Q: The target is a bacterial VRR-NUC domain protein: MKEKDIQNEIRLALNPYAVVFRINVGSFMSETGRMVSTGVPKGFSDLFGVRKSDGRAVFIEVKNEKGKTSKYQDNFLKQMKKAGAIVGVARSGDEAIDIVKANI
The starting nanobody, numbered sequentially: QVQLQESGGGLVQAGGSLRLSCAASGNISSSSEAGWYRQAPGKEREFVAGIDGDGSTFYADSVKGRFTISRDNAKNTVYLQMNSLKPEDTAVYYCAVLLPTPGGGPEPIAYWGQGTQVTVSS

Folding the sequences together gives this model.
Amino acid sequence: MKEKDIQNEIRLALNPYAVVFRINVGSFMSETGRMVSTGVPKGFSDLFGVRKSDGRAVFIEVKNEKGKTSKYQDNFLKQMKKAGAIVGVARSGDEAIDIVKANI
Amino acid sequence: QVQLQESGGGLVQAGGSLRLSCAASGNISSSSEAGWYRQAPGKEREFVAGIDGDGSTFYADSVKGRFTISRDNAKNTVYLQMNSLKPEDTAVYYCAVLLPTPGGGPEPIAYWGQGTQVTVSS
């Protein structure tokens, strides 16, 4: 299963519990020829959301079965967890639900 | 604005089948994601099945092999075929359509139907 398909599965699966967005990371060329950053750091998770029950931020890095997180992704999730967010790496909709419904 | 109307619910004996329909009354992008969800009394609404704009399908473990989601973009309709029904499938079933790209306009991130009751007797 492609990683894109797993992202779609997770977004659908989380819909009852969280408002979830896909996040694009990178830079692009503006109309004036200047490089413009998207404003999020390297390693930002594929999905960002807000848990409906309490408003806590949710960061989910999506991987297929063989995918591994980079050091940038690991550090990002660590910093978000330290700040009090719900964080995790998910490979399926059910895994994502488990992450979001955890009481920690 | 999009409005969703579910139909096809009812009372069925265990082992039986039902087909739910979710008709949309507005423009739904062929790239939108759609899903079926259910809520039993005293429980949270839970994911049942989903379909993305490319036609990839996803299922909760509890329904894999028994339920099939499909869509007909020409009719703006999403279907849930439910086979081998069990009493634990008893719930109000809701469809939802997720916007393909969150916008700055007045539209919500997701549209929800009002639900249809499915009751499976033993």
């Amino acid at each position: 299963m492609k990683e894109k398909d797993i992202q779609n599965e997770i977004r659908l699966a989380l819909n009852p519990y969280a408002v979830v967005f896909r996040i694009n990371v990178g830079s692009f060329m503006s109309e004036t020829g200047r490089m413009v950053s998207t404003g999020v750091p390297k390693g930002f998770s594929d999905l960002f959301g807000v848990r409906k029950s309490d408003g806590r931020a949710v960061f989910i890095e999506v991987k297929n079965e063989k995918g591994k997180t980079s050091k940038y992704q690991d550090n990002f999730l660590k910093q978000m967890k330290k700040a009090g967010a719900i964080v995790g790496v998910a490979r399926s909709g059910d895994e994502a639900i488990d992450i979001v419904k955890a009481n920690i | 604005q999009v409005q969703l109307q579910e139909s096809g619910g009812g009372l069925v004996q265990a082992g039986g089948s039902l087909r739910l329909s979710c008709a949309a009354s507005g423009n739904i992008s062929s790239s939108s994601e759609a899903g079926w969800y259910r809520q039993a009394p005293g429980k949270e609404r839970e994911f049942v099945a989903g379909i993305d704009g490319d036609g990839s399908t996803f299922y909760a473990d509890s329904v894999k092999g028994r339920f099939t989601i499909s869509r007909d973009n020409a009719k703006n309709t999403v279907y849930l075929q439910m086979n081998s029904l069990k009493p634990e499938d008893t719930a109000v079933y809701y469809c939802a359509v997720l916007l393909p790209t969150p916008g700055g306009g007045p539209e919500p991130i997701a549209y929800w139907g009002q639900g249809t009751q499915v009751t499976v007797s033993s």

A: All structures and binding effects here are predicted from modelled interfaces, not measured.

Q: The binder's Asp54 forms a salt bridge with target Lys4, and its Phe58 rests on target Met1, Asp5, Asn8, Glu9 and Leu12. With glutamate in place of Asp54 and arginine in place of Phe58, is binding tightened or loosened?

A: Greatly loosened, by the look of the prediction, and no reliable pose emerges. Arginine may be a poor substitute for a flat ring against that helix.

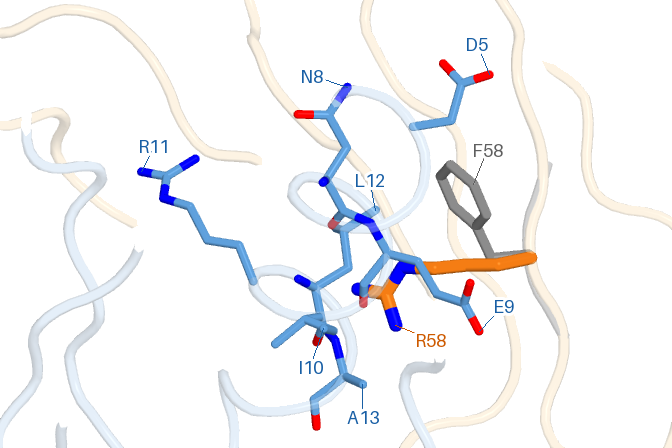
Arginine at 58, overlaid on the baseline near target Asn8, Glu9 and Leu12 (old side chain gray, new orange, target blue). The close-ups each come from a single predicted structure, whose polar contacts are dashed; the text counts only contacts that most of the models share.

Q: Ser56 grazes target Asp5, while Leu99 and Pro100 make no lasting contact. Could glycine, tyrosine and valine in their respective places boost binding?

A: No, predicted binding stays level, so the baseline stands. None of the new residues engages the target.

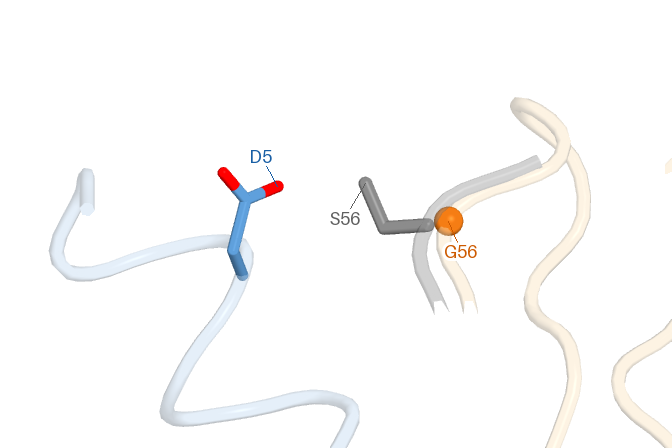
Glycine at 56 beside target Asp5.

Q: Asp52 hydrogen-bonds to target Asn8 near the like-charged Asp5, and Leu98 touches target Leu12. With asparagine in place of Asp52, alanine in place of Phe58 and asparagine in place of Leu98, is binding less or more avid?

A: Far less avid in the model, with no dependable pose. Stripping two hydrophobic side chains from around target Leu12 is a plausible cause.

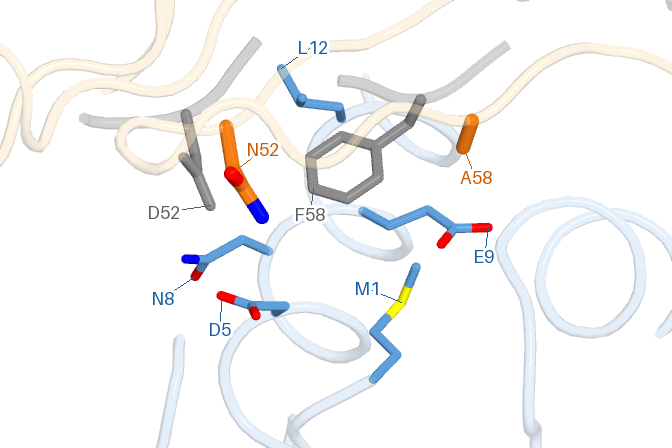
Alanine at 58 and asparagine at 52 near target Asn8 and Leu12.

Q: Gly35 brushes target Leu12, and Ile109 lies against target Val19. If we introduce glutamate in place of Gly35 and leucine in place of Ile109, should we expect improvement?

A: No, expect a steep decline and an uncertain pose. Glutamate probably forces bulk and charge against Leu12.

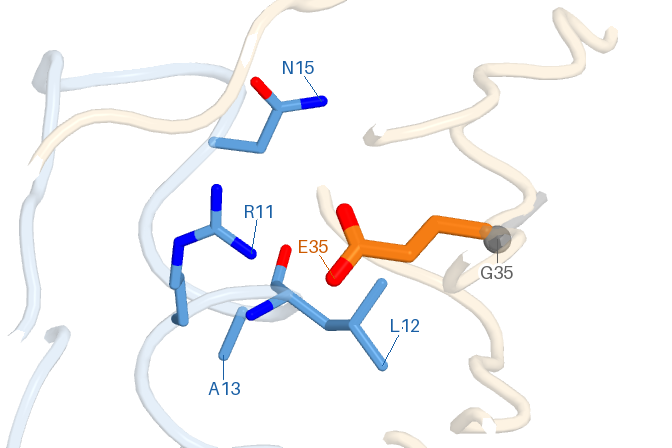
Glutamate at 35, overlaid on the baseline near target Leu12.

Q: Glu33 pairs with target Arg11 and touches target Asn8 and Leu12; Pro102 touches nothing steadily. Do tyrosine in place of Glu33, asparagine in place of Phe58 and isoleucine in place of Pro102 tighten or loosen binding?

A: Predicted binding loosens sharply, leaving no convincing pose. Losing the ring and a salt bridge together may explain it.

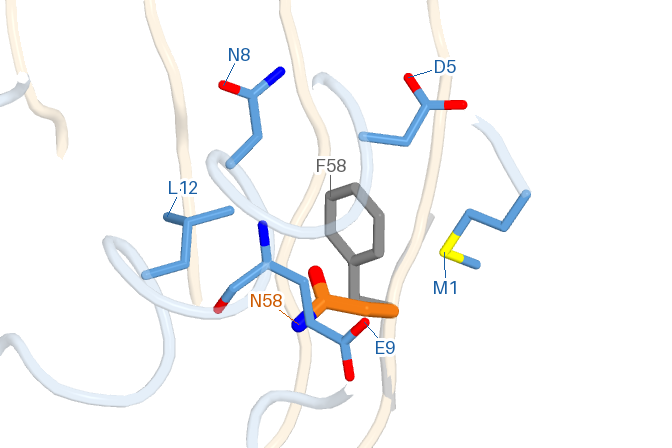
Asparagine at 58, overlaid on the baseline near target Glu9 and Leu12.

Q: Could asparagine in place of Asp52, the partner of target Asn8, and valine in place of Ile109, on target Val19, boost binding?

A: No, predicted binding falls a long way. Asn52 touches Asn8 without the hydrogen bond, Val109 loses Val19, and the binder's Asp54 trades its Lys4 bridge for proximity to target Asp5. These losses apparently outweigh new contacts between the binder's Asp61 and target Asp94.

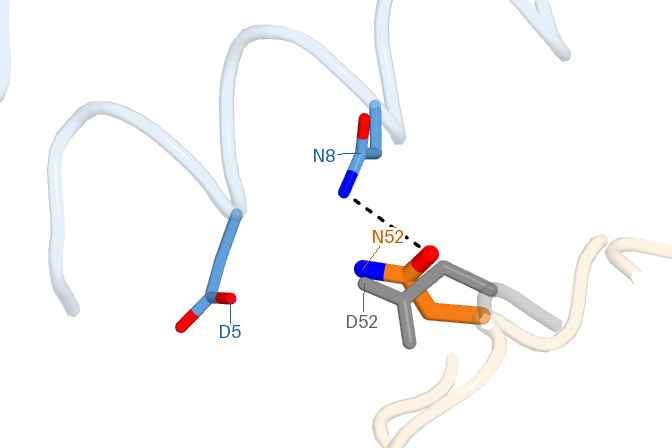
Asparagine at 52 beside target Asp5 and Asn8.

Q: Gly50 barely reaches target Leu12. Is a variant with alanine there, lysine in place of Glu33 and isoleucine in place of Phe58 less or more avid?

A: Much less avid by prediction, without a settled pose. Lysine could repel target Arg11, and isoleucine lacks the ring's breadth.

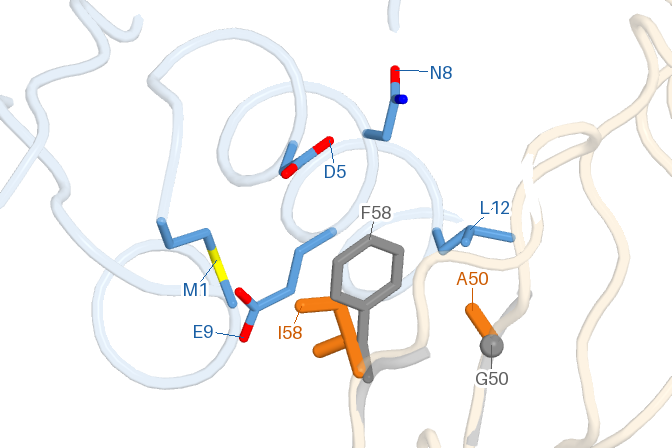
Isoleucine at 58 and alanine at 50, overlaid on the baseline near target Leu12.

Q: Glu33 and Phe58 both touch target Asn8 and Leu12. Should alanine in place of Glu33 and aspartate in place of Phe58 bring improvement?

A: No, expect a large decline and no trustworthy pose. Aspartate would face the target's acidic Asp5 and Glu9, likely compounding the lost packing.

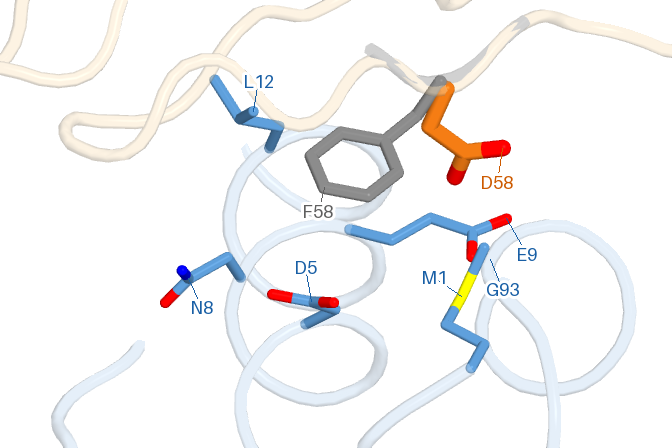
Aspartate at 58, overlaid on the baseline near target Asp5 and Glu9.

Q: With serine in place of Glu33, glutamate in place of Asp52 and leucine in place of Phe58, all neighbors of target Asn8, is binding tightened or loosened?

A: Markedly loosened in the model, with the pose unresolved. Leucine preserves hydrophobicity but perhaps not fit, though any of the three could be responsible.

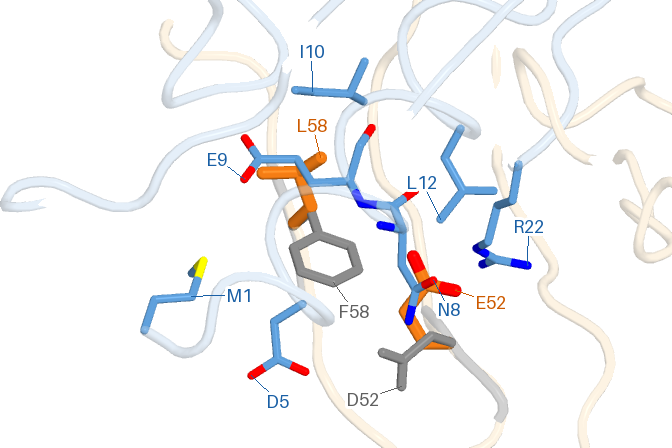
Leucine at 58 and glutamate at 52, overlaid on the baseline near target Asn8 and Leu12.

Q: Could serine in place of Asp52, beside target Asn8, and isoleucine in place of the non-contacting Leu99 boost binding?

A: No, they likely reduce predicted binding. Ile99 stays uninvolved, Ser52 touches Asn8 without hydrogen bonding, and the binder's Asp54 nears target Asp5. Aspartate's hydrogen bond at 52 seems worth its awkward charge.

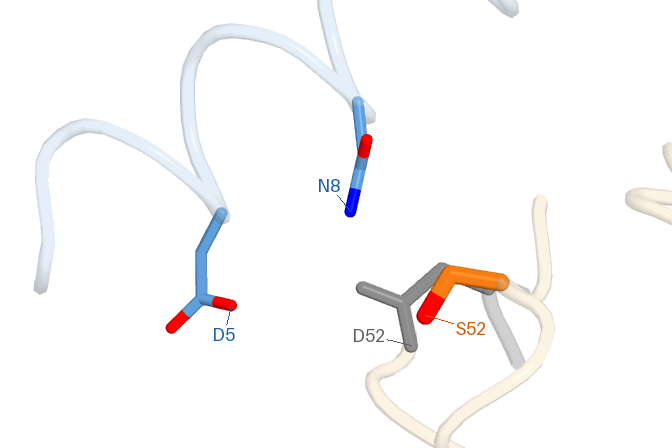
Serine at 52 beside target Asp5 and Asn8.

Q: Glu33, Gly50 and Leu98 all border target Leu12. With serine, serine and phenylalanine in their respective places, is binding less or more avid?

A: Far less avid, the model suggests, and no firm pose appears. Less packing at 33 and extra bulk elsewhere may spoil the fit around Leu12.

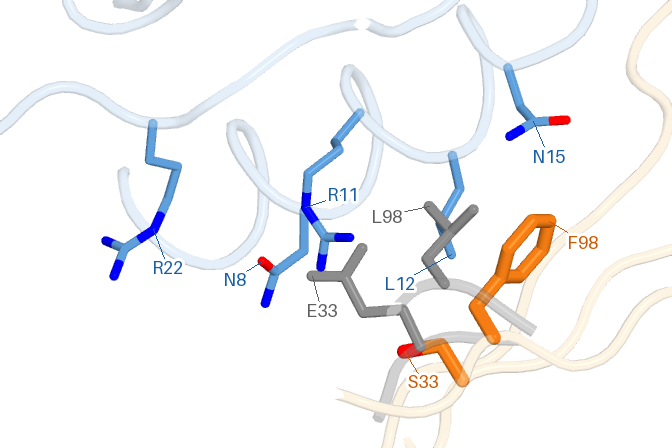
Serine at 33 and phenylalanine at 98 near target Arg11 and Leu12.

Q: If we introduce serine in place of Asp52 and arginine in place of Ile109, which contact target Asn8 and Val19 respectively, should we expect improvement?

A: No, expect a decline. The Asn8 hydrogen bond disappears again, and Arg109 finds no partner. The binder's Glu107 reaches target Phe21, apparently without compensating.

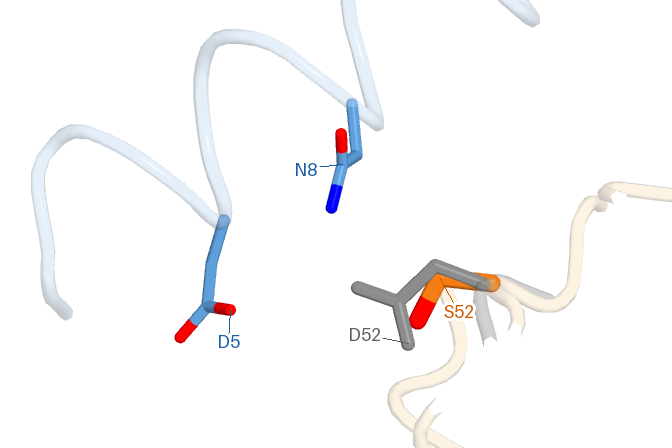
Serine at 52 with target Asp5 and Asn8.

Q: Pro100 has no steady contact, and Ala110 skims target Asn15. With aspartate in place of Pro100 and serine in place of Ala110, is binding tightened or loosened?

A: Tightened, by the look of the prediction, and this becomes the baseline. Asp100 forms a salt bridge with target Arg22, Ser110 hydrogen-bonds to Asn15, and the binder's Trp112 gains target Pro16. Both CDR3 substitutions supply polar partners, so either or both may help.

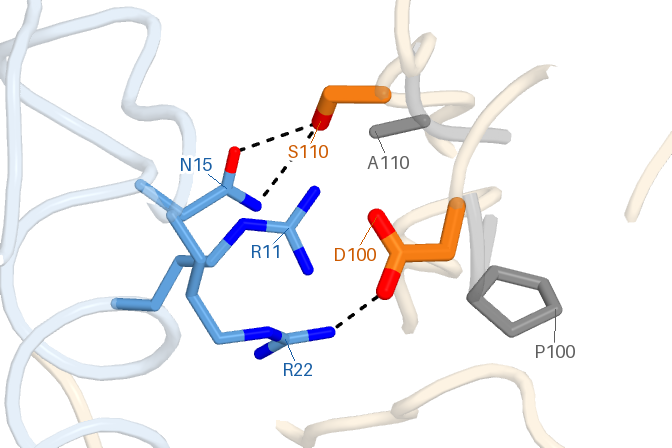
Aspartate at 100 and serine at 110 with target Arg11, Asn15 and Arg22.

Q: Glu33 now bridges target Arg11 and Arg22, Ser31 has no lasting contact, and Ala34 grazes target Leu12. Could isoleucine in place of Ser31, leucine in place of Glu33 and threonine in place of Ala34 boost binding?

A: Yes, predicted binding rises, and all three join the baseline. Leu33 nestles against target Asn8, Arg11 and Leu12, and the binder's Ser32 hydrogen-bonds to Arg11. Ile31 and Thr34 add no contacts, and those with target Ala13 and Tyr17 lapse. With Asp100 pairing with both arginines, position 33 can perhaps afford to be hydrophobic.

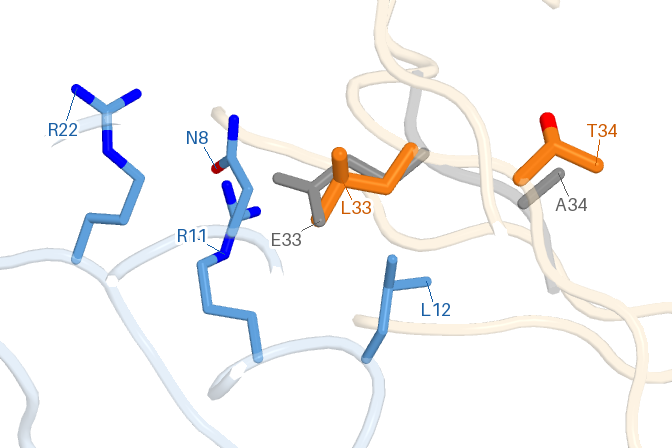
Leucine at 33 and threonine at 34 near target Arg11 and Leu12.

Q: With alanine in place of Gly50, by target Leu12, and phenylalanine in place of Asp52, by target Asn8, is binding less or more avid than the baseline's?

A: Much less avid by prediction, with no credible pose. Crowding and loss of the Asn8 hydrogen bond are both plausible causes.

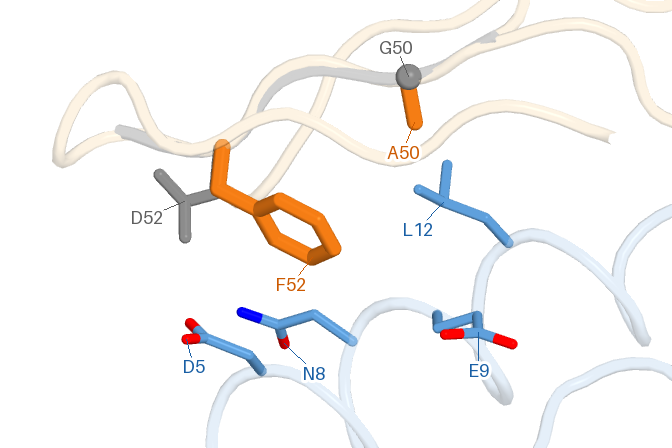
Phenylalanine at 52 and alanine at 50, overlaid on the baseline near target Asn8 and Leu12.

Q: Ser32 bonds to target Arg11, Asp100 to both arginines, and Ser110 to target Asn15. Should glycine, asparagine and proline in their respective places bring improvement?

A: No, expect a decline. All those bonds vanish, and the binder's Leu98 leaves target Arg11 and Leu12. Its Glu107 takes over the arginines, but that seems insufficient.

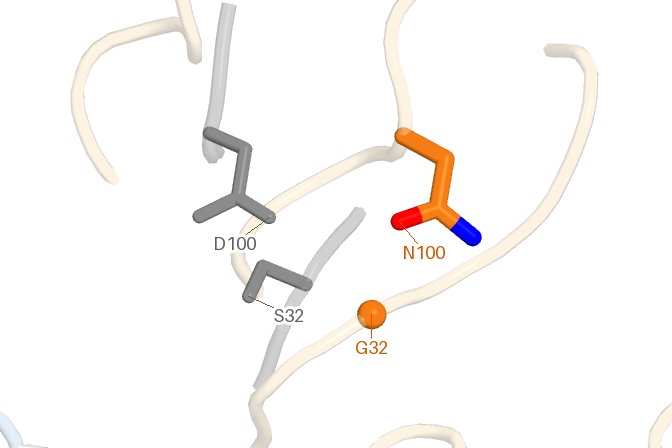
Asparagine at 100 and glycine at 32, with the old binder overlaid on the new pose.

Q: Pro108 makes no steady contact, while Ile109 covers target Val19 and Phe21. With aspartate in place of Pro108 and tyrosine in place of Ile109, is binding tightened or loosened?

A: Seemingly neither in the model, so the baseline stays. Asp108 finds no partner, and Tyr109 keeps only Phe21. The binder's Phe47 regains target Ala13 while Ser32 loses its hydrogen bond, perhaps balancing out.

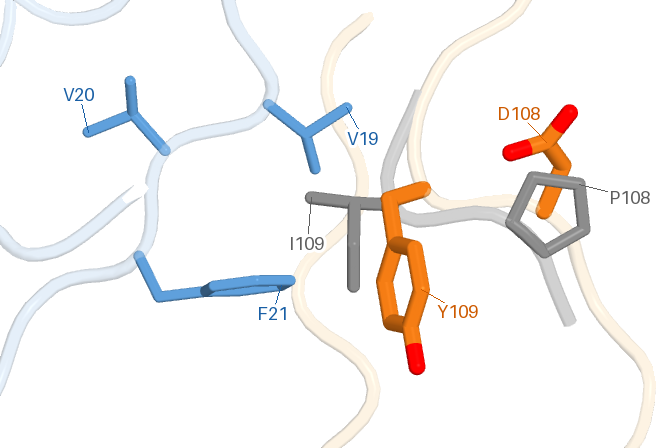
Tyrosine at 109 and aspartate at 108 near target Val19 and Phe21.

Q: Leu33 and Leu98 both press on target Arg11 and Leu12, and Leu99 brushes Arg11. Could asparagine, phenylalanine and isoleucine in their respective places boost binding?

A: No, they likely reduce predicted binding. Phe98 keeps leucine's contacts, but Asn33 retains only Leu12, Ile99 touches nothing, and Ser32 loses its hydrogen bond. A weaker hold on Arg11 may be responsible, despite contacts regained elsewhere.

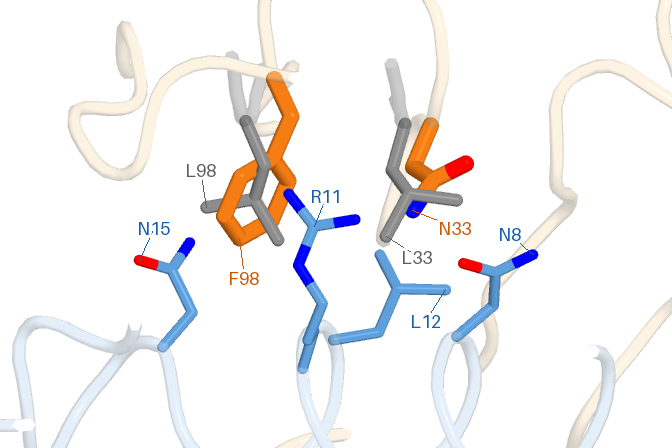
Phenylalanine at 98 and asparagine at 33 near target Arg11 and Leu12.

Q: Gly50 and Phe58 flank target Leu12, and Ser110 bonds to target Asn15. With arginine, leucine and alanine in their respective places, is binding less or more avid?

A: Far less avid in the model, with no reliable pose. Arginine probably cannot fit where glycine sits, and the ring and hydroxyl are gone too.

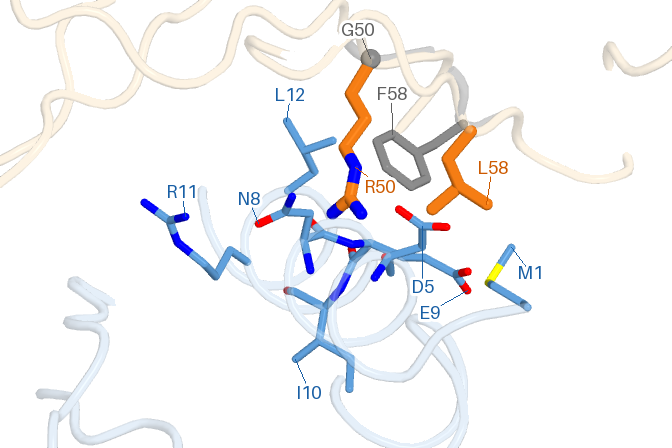
Leucine at 58 and arginine at 50, overlaid on the baseline near target Leu12.

Q: Which design comes out best?

A: The one carrying Ile31, Leu33, Thr34, Asp100 and Ser110, predicted to bind better than the start through a moderately confident interface: QVQLQESGGGLVQAGGSLRLSCAASGNISSISLTGWYRQAPGKEREFVAGIDGDGSTFYADSVKGRFTISRDNAKNTVYLQMNSLKPEDTAVYYCAVLLDTPGGGPEPISYWGQGTQVTVSS

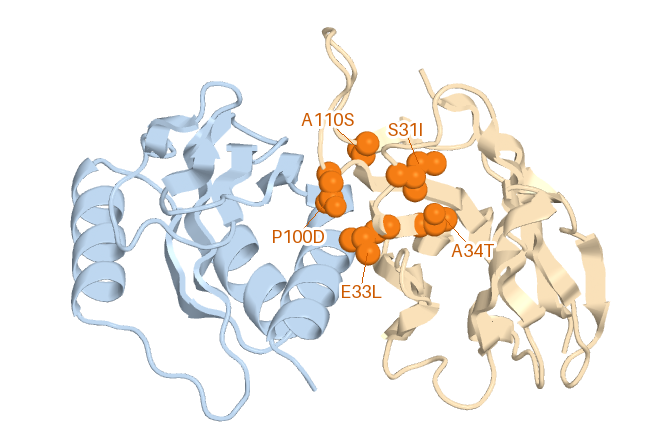
The final complex, target pale blue and binder pale orange, with changed side chains as orange spheres.

Q: What does this target want from a binder?

A: The predictions favor hydrophobic cover around target Leu12, supplied by the binder's Leu33, Tyr37, Phe47, Phe58 and Leu98, with a sizeable hydrophobic residue at 109 for target Val19 or Phe21.

Around that core, they favor matched polar groups. Asp100 pairs with target Arg11 and Arg22, Asp54 with target Lys4, and Glu44 with target Lys101. Hydrogen bonds run from the binder's Ser32 to Arg11, Asp52 to Asn8, and Tyr37 and Ser110 to Asn15.

They disfavor replacing Phe58 or Asp52, enlarging Gly35 or Gly50, and putting small polar residues at 33. Every round combines substitutions, however, so each preference for a single position remains an inference.